Student: The target is an anti-sigma factor antagonist from Cyanophyceae: MITYRKGNSVLIQPKGHLDLEGGMTLKHKLTEVICDRHDLCIVDLTEVEFIDSAGLTALIYGLNLALENGCRLTLHNPHPSVKLVFEITQLDQVFEIVESTQLEQDFSAMPELIFTAVPLVSAA

The starting binder is a nanobody: QVQLVESGGGLVQAGDSLRLSCAASGRTSGLNYMGWFRQALGKEREFVAVIDLSDGSTYYTDSVKGRFTISRDNAKNTVYLQMNSLKPEDTAVYYCARFPNLAVIGNPFADLLAYWGQGTQVTVSS

This is the structural model for those sequences.
């Protein structure tokens, strides 16, 4: 799991399976990042191949923690299979899901490109 | 954390009225929806009424429209459910809930997506 920091923003790139083990790892990282007072936390799902209920629970925990701490949480670039899981569970209406390109390069050099991605579906 | 405290439940006769209250405390930023779900014995919890605290929009399940009214007092961080013309089928534990968006209603993850009160029993005798 790779983490990039720029200003008050953080990019997290989980890989592989967001299952019991992968979800626990993600939950721990989200807790660390969000409690460190970031304004924006981006979870890049480009390298995530699979998600189950444990992975979804980890993301929901992160969302709740972000709301409590005034941090914006966004999910980027889910694979079609992961996107389908969000749709079936209606979590696509709860999470802010964004399609973006060159996220890690843009985040390192030009964080403004992250903020100009596809318009967001407001959950709150 | 957000804490929700319900009050106002009880035993009444069919045709009577009750008023439920739910007071919220703690950090409620971004949690613009507040309202009521109910669970009858042996049944799944169901949506009853919700108010959008940002603009005052209200939403009701069909079986309570015209009989129940949800309202708010933003200064007290409190939501009320006025229940008129009560029927035996309204008998349930009524739960206050607070959550970020309407997608929580009917969601299989509702228990994790919302903050919930402890519940208050409403019993309507025939």
């Amino acid at each position: 799991m790779i983490t990039y920091r720029k200003g008050n923003s953080v990019l997290i790139q989980p890989k592989g399976h967001l299952d019991l083990e992968g979800g626990m790892t993600l939950k721990h990282k989200l807790t660390e990042v969000i409690c460190d007072r970031h304004d924006l936390c981006i979870v890049d799902l480009t390298e995530v191949e699979f998600i189950d209920s444990a992975g979804l629970t980890a993301l929901i925990y992160g969302l709740n923690l972000a709301l409590e701490n005034g941090c914006r949480l966004t999910l980027h670039n889910p694979h079609p299979s992961v996107k389908l899981v969000f749709e079936i569970t209606q979590l696509d209406q709860v999470f802010e899901i964004v399609e973006s390109t060159q996220l890690e390069q843009d985040f390192s050099a030009m964080p403004e490109l992250i903020f100009t991605a596809v318009p967001l579906v407001s959950a709150a | 954390q957000v804490q929700l405290v319900e009050s106002g439940g009880g035993l009444v006769q069919a045709g009577d009225s009750l008023r439920l209250s739910c007071a919220a405390s703690g950090r409620t930023s971004g949690l613009n929806y507040m309202g009521w779900f109910r669970q009858a014995l042996g049944k799944e919890r169901e949506f009853v009424a919700v108010i959008d605290l940002s603009d005052g929009s209200t939403y009701y399940t069909d079986s309570v429209k015209g009989r129940f009214t949800i309202s708010r007092d933003n200064a007290k961080n409190t939501v009320y459910l006025q229940m008129n013309s009560l029927k035996p089928e309204d008998t349930a534990v009524y739960y206050c809930a607070r959550f970020p968006n309407l997608a929580v209603i009917g969601n299989p993850f509702a228990d994790l997506l919302a903050y919930w009160g402890q519940g208050t029993q409403v019993t309507v005798s025939s």

With each chain numbered sequentially, how does the binder sit?

Tutor: The structures are modelled and the binding effects computed from them, not measured. The binder leans mainly on its CDR3 loop, whose Phe109, Leu112 and Leu113 cover a hydrophobic patch formed by the target's helical Leu56, Ile60, Leu91 and Val94. Around it, binder Pro100 meets target Leu67, while binder Tyr115 and CDR1's Arg27 hydrogen-bond to target Glu68.

Student: What does serine in place of the binder's Ala103 do?

Tutor: It ranks worse. Ala103, in CDR3, rests against target Gln93, whereas the serine candidate has no reliable pose. The added hydroxyl may be costly to shield from water.

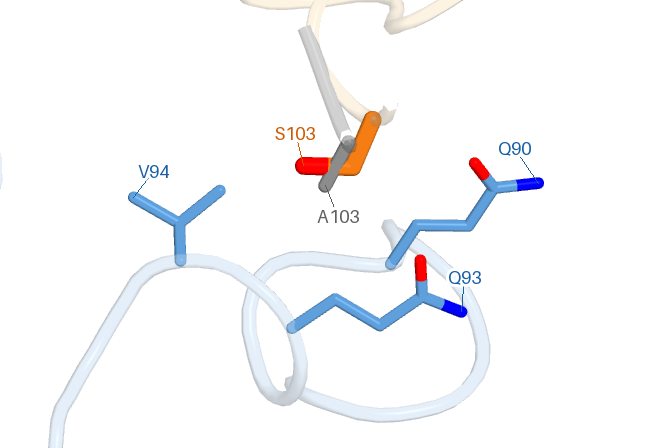
Serine (orange) in place of Ala103 (gray), with target Gln90, Gln93 and Val94 (blue). Here and below, any dashes link polar atoms that lie close in one sampled model; a bond that most other predictions lack is treated as absent in the text.

Student: And proline in place of Asn107, with phenylalanine in place of Leu112?

Tutor: The pair is predicted to destabilize the complex. Asn107 hydrogen-bonds to target Thr89's backbone, while Leu112 touches target Ile60 and bonds through its backbone to target Asn64. Proline cannot donate a hydrogen bond and phenylalanine is bulkier, but no dependable pose emerges, and either could be responsible.

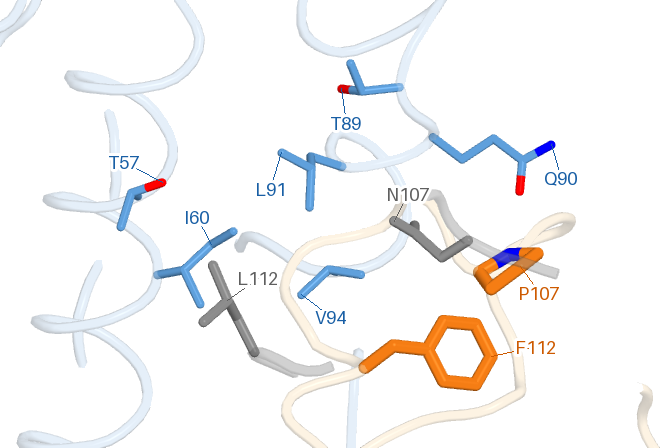
Proline in place of Asn107 and phenylalanine in place of Leu112, overlaid on the parent pose near target Ile60 and Thr89.

Student: What about valine in place of Leu113?

Tutor: That is expected to be a weaker binder. Leucine nestles among target Ile60, Leu91 and Val94. The shorter valine may not reach them, though its placement is uncertain.

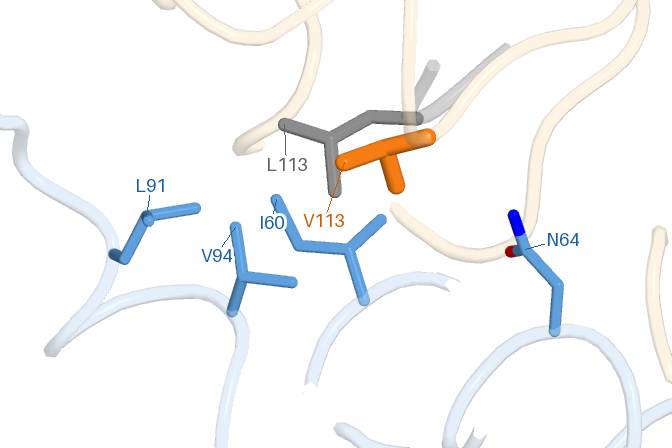
Valine in place of Leu113, with target Ile60, Leu91 and Val94.

Student: Asparagine in place of Gly30, in CDR1?

Tutor: It ranks about the same, so the parent sequence stays. Glycine makes no lasting contact, and asparagine only grazes target Leu67.

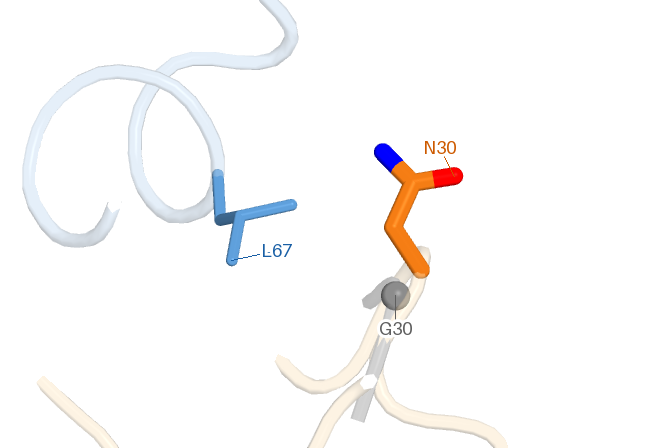
Asparagine in place of Gly30, beside target Leu67.

Student: How does serine in place of Ile105 fare?

Tutor: It is predicted to diminish binding. Contacts don't explain why: this CDR3 isoleucine has no consistent partner on the target, and the candidate cannot be placed with confidence.

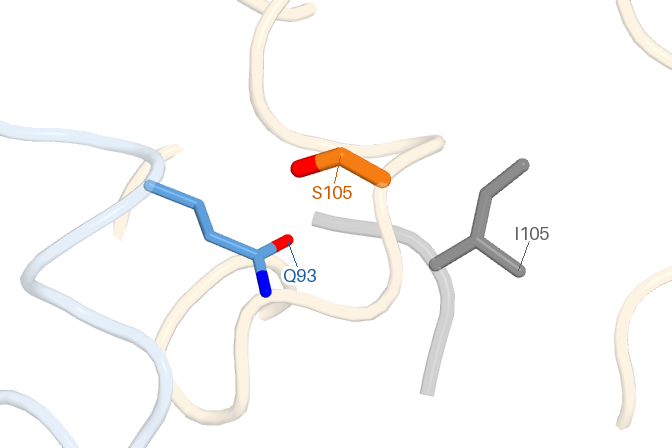
Serine in place of Ile105, overlaid on the parent pose with target Gln93.

Student: And asparagine in place of Ala103?

Tutor: This candidate ranks worse. Alanine's contact with target Gln93 gives way to an uncertain pose, as with serine. Small polar side chains seem poorly suited here.

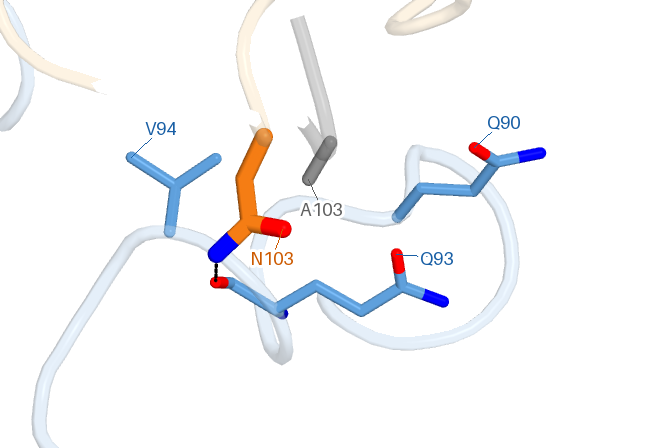
Asparagine in place of Ala103, with target Gln90, Gln93 and Val94.

Student: What follows from valine in place of Asn107?

Tutor: It is predicted to destabilize the complex. Valine's side chain cannot reproduce the hydrogen bond to target Thr89's backbone. That loss is a plausible cause, although the new pose is too doubtful to confirm it.

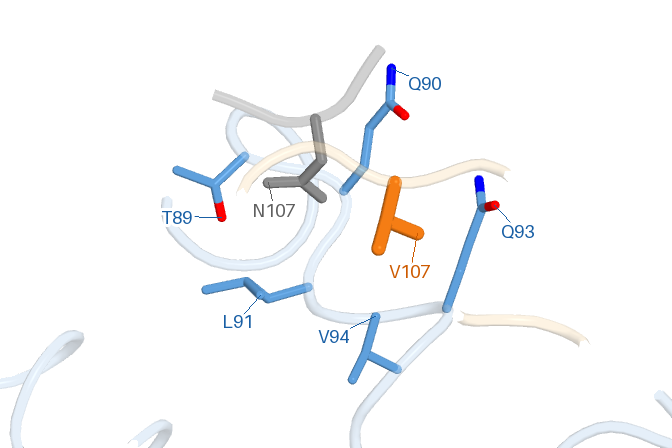
Valine in place of Asn107, with target Thr89, Gln90 and Leu91.

Student: Histidine in place of Ala103?

Tutor: Predicted binding is essentially unchanged, and alanine stays. Histidine keeps the contact with target Gln93 and adds a hydrogen bond to it, perhaps just repaying the cost of burying a polar group. So this position need not be small or nonpolar.

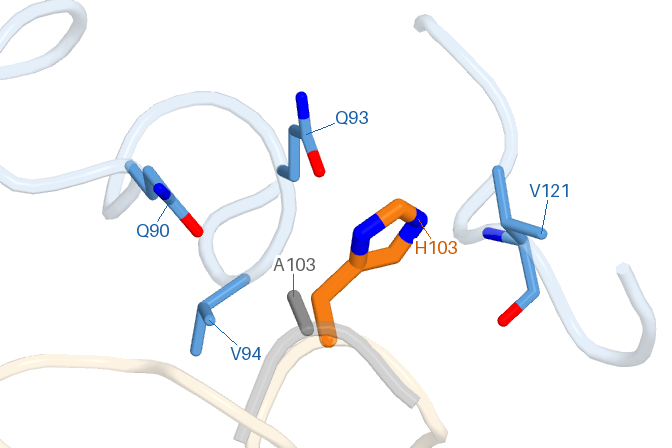
Histidine in place of Ala103, with target Gln90, Gln93 and Val94.

Student: What about phenylalanine in place of Leu113?

Tutor: A weaker binder is expected. Leucine's fit against target Ile60, Leu91 and Val94 is replaced by no convincing arrangement. Since valine also loses, shape probably matters beyond hydrophobicity.

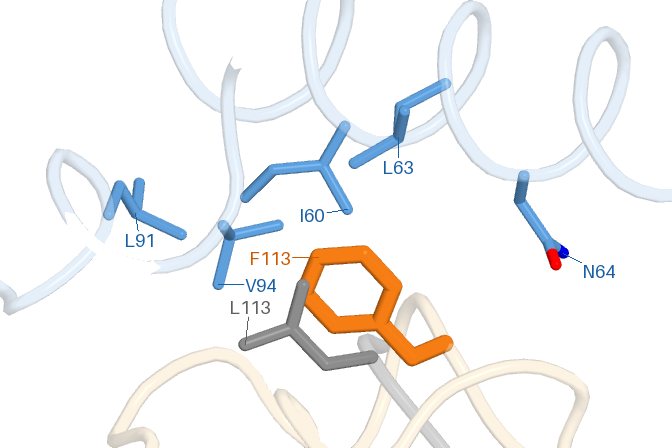
Phenylalanine in place of Leu113, with target Ile60, Leu63, Leu91 and Val94.

Student: Threonine in place of Pro108, together with alanine in place of Leu113?

Tutor: Together they rank worse. Pro108 only brushes target Thr89, whereas Leu113 sits on the hydrophobic patch, so trimming leucine is the likelier cause. The mutations aren't separated, however, and the candidate's pose is unreliable.

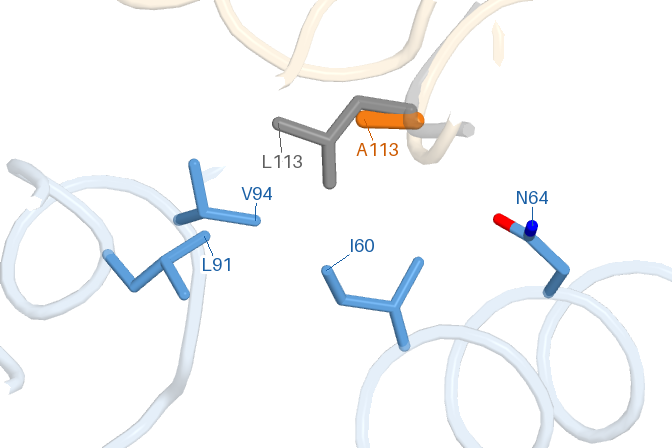
Alanine in place of Leu113, overlaid on the parent pose with target Ile60, Leu91 and Val94.

Student: Asparagine in place of Gly30, together with tyrosine in place of Leu31?

Tutor: This ranks far better and becomes the parent sequence. Previously, the two CDR1 positions offer only Leu31's glancing touch on target Leu67. Now Asn30 lies against Leu67 and hydrogen-bonds to its backbone, while Tyr31 covers target Leu67 and Glu68 and bonds to target Asn64's backbone and side chain. Elsewhere, binder Gln1's backbone gains a bond to target Glu68, and binder Arg27 gains one to target Asn69. Because Asn30 alone changes little, the tyrosine probably drives the gain, by itself or in cooperation with it.

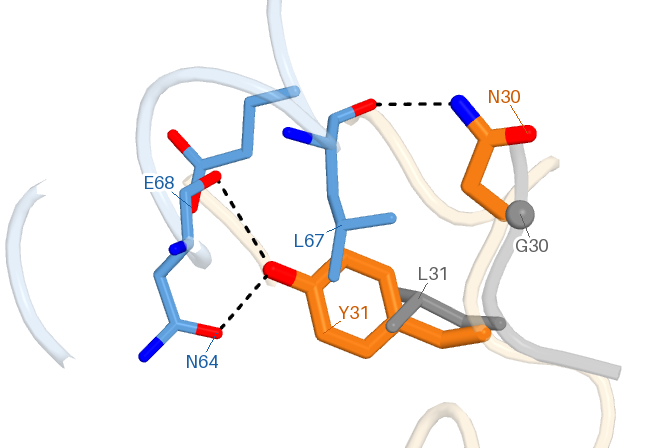
Asparagine in place of Gly30 and tyrosine in place of Leu31, with target Asn64, Leu67 and Glu68.

Student: What does histidine in place of Pro100 do?

Tutor: It is predicted to stabilize the complex and is carried forward. Both residues press against target Leu67, so the contacts alone don't explain it. Histidine might cover that leucine better or let the CDR3 backbone relax.

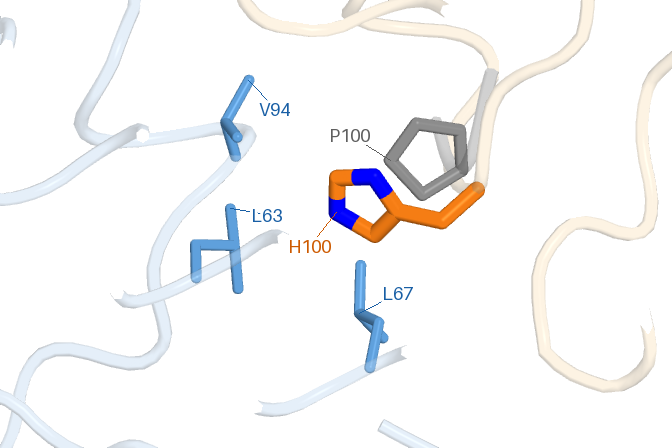
Histidine in place of Pro100, with target Leu63, Leu67 and Val94.

Student: And phenylalanine in place of Tyr31?

Tutor: That mutation is predicted to boost binding, and it joins the parent sequence. The hydrogen bonds to target Asn64 disappear, but the ring lies against Asn64, Leu67 and Glu68. Aromatic packing seems to be what counts, and the hydroxyl's bonds may not repay its removal from water.

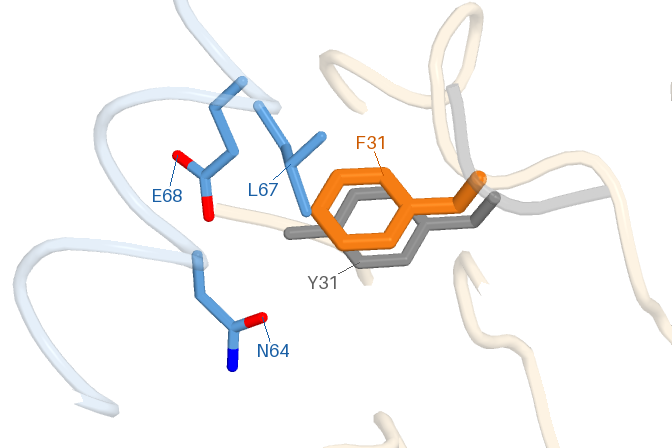
Phenylalanine in place of Tyr31, with target Asn64, Leu67 and Glu68.

Student: Methionine in place of Phe31, plus phenylalanine in place of Asn107?

Tutor: The candidate is expected to be a far weaker binder. It gives up both the ring over target Leu67 and Asn107's hydrogen bond, which in this parent goes to target Gln90's backbone. No trustworthy pose remains, and each mutation's share is unknown.

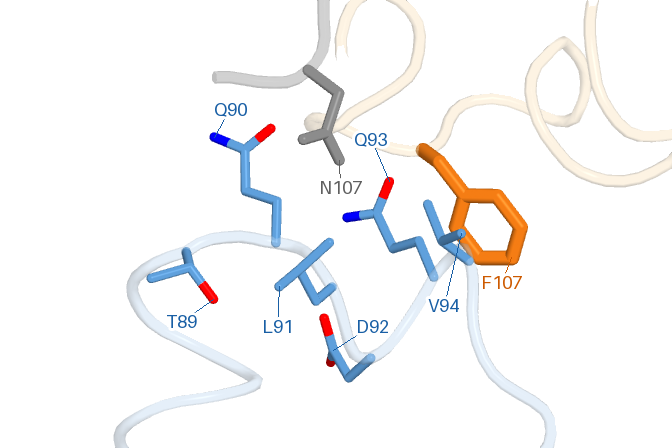
Phenylalanine in place of Asn107, overlaid on the parent pose with target Thr89, Gln90 and Leu91.

Student: How about proline in place of Arg27?

Tutor: The ranking hardly moves, and arginine stays. Proline still touches target Glu68, but the bond to target Asn69 goes, as does binder Gln1's bond to Glu68. Those bonds appear dispensable.

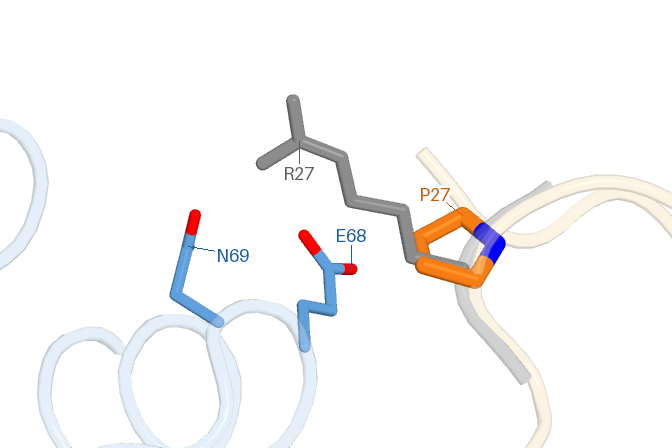
Proline in place of Arg27, with target Glu68 and Asn69.

Student: Proline in place of His100, with serine in place of Ala103?

Tutor: That ranks far worse. The positions still contact target Leu67 and Gln93, respectively, so no lost partner accounts for it. The direction does agree with the earlier single mutations, where histidine beats proline and alanine beats serine.

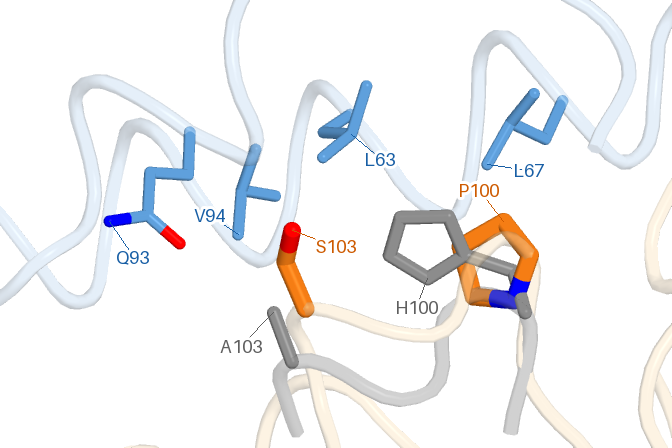
Proline in place of His100 and serine in place of Ala103, with target Leu67 and Gln93.

Student: Serine in place of Pro108?

Tutor: Predicted binding holds about level, and proline is retained. In this parent, Pro108 rests on target Thr89 and Gln90, while serine merely skims Thr89. Binder Asn107's bond shifts from the backbone of Gln90 to that of Thr89, suggesting some give in this part of CDR3.

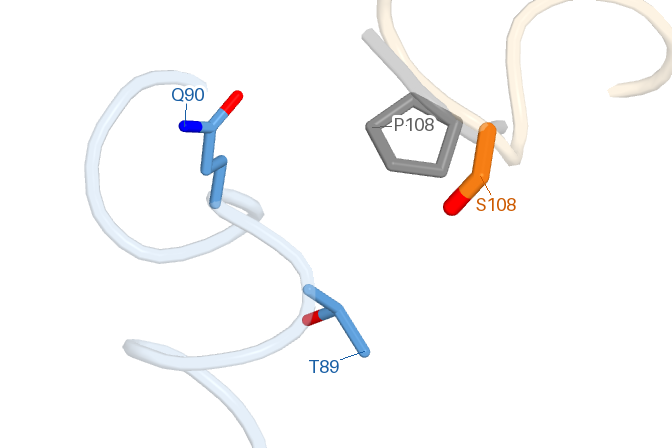
Serine in place of Pro108, with target Thr89 and Gln90.

Student: And tyrosine in place of Arg27?

Tutor: It is predicted to diminish binding. Tyrosine keeps the contact with target Glu68 and loses the bond to target Asn69. Proline loses that bond harmlessly, so the ring's bulk may be the trouble.

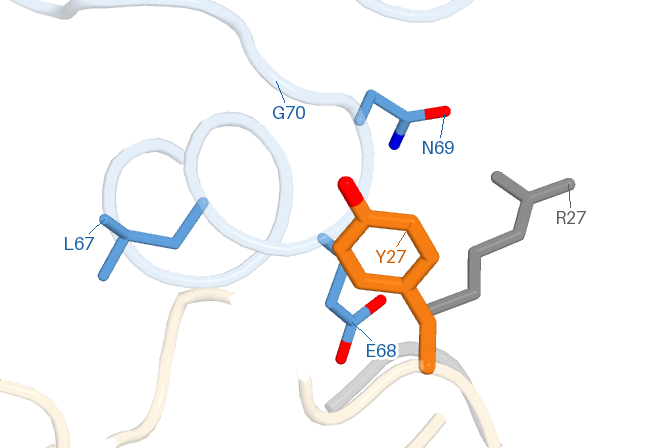
Tyrosine in place of Arg27, with target Leu67, Glu68 and Asn69.

Student: Which design comes out best overall?

Tutor: The one carrying Asn30, Phe31 and His100, which has a confidently modelled interface and ranks far better than the start: QVQLVESGGGLVQAGDSLRLSCAASGRTSNFNYMGWFRQALGKEREFVAVIDLSDGSTYYTDSVKGRFTISRDNAKNTVYLQMNSLKPEDTAVYYCARFHNLAVIGNPFADLLAYWGQGTQVTVSS

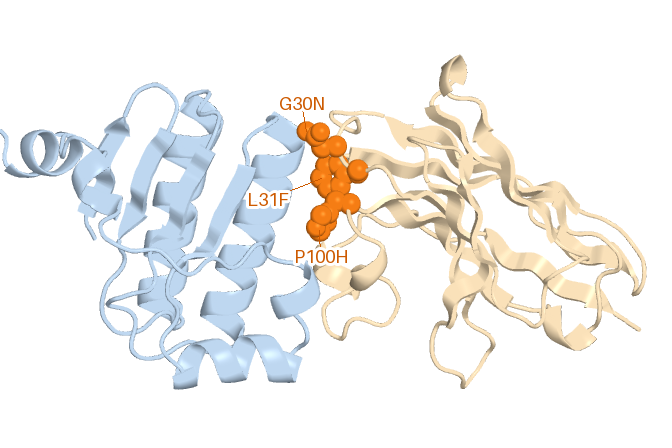
The final complex, with the target pale blue, the binder pale orange and side chains that differ from the start as orange spheres.

Student: So what does this target want from a binder?

Tutor: The predictions favor hydrophobic cover around target Ile60 and Leu91, supplied by binder Phe109, Leu112 and Leu113, with leucine preferred over valine or phenylalanine at 113. They also favor surrounding target Leu67 with an aromatic ring at binder position 31, preferably phenylalanine, and histidine at 100, accompanied by Asn30, whose own contribution is uncertain. Binder Asn107 is worth keeping, apparently to bond with the target backbone at Thr89 or Gln90.

On the binder, they disfavor serine or asparagine at 103, serine at 105, valine at 107 and tyrosine at 27, while tolerating proline at 27, histidine at 103 and serine at 108. Overall, well-fitted packing appears to do more for predicted binding than extra hydrogen bonds.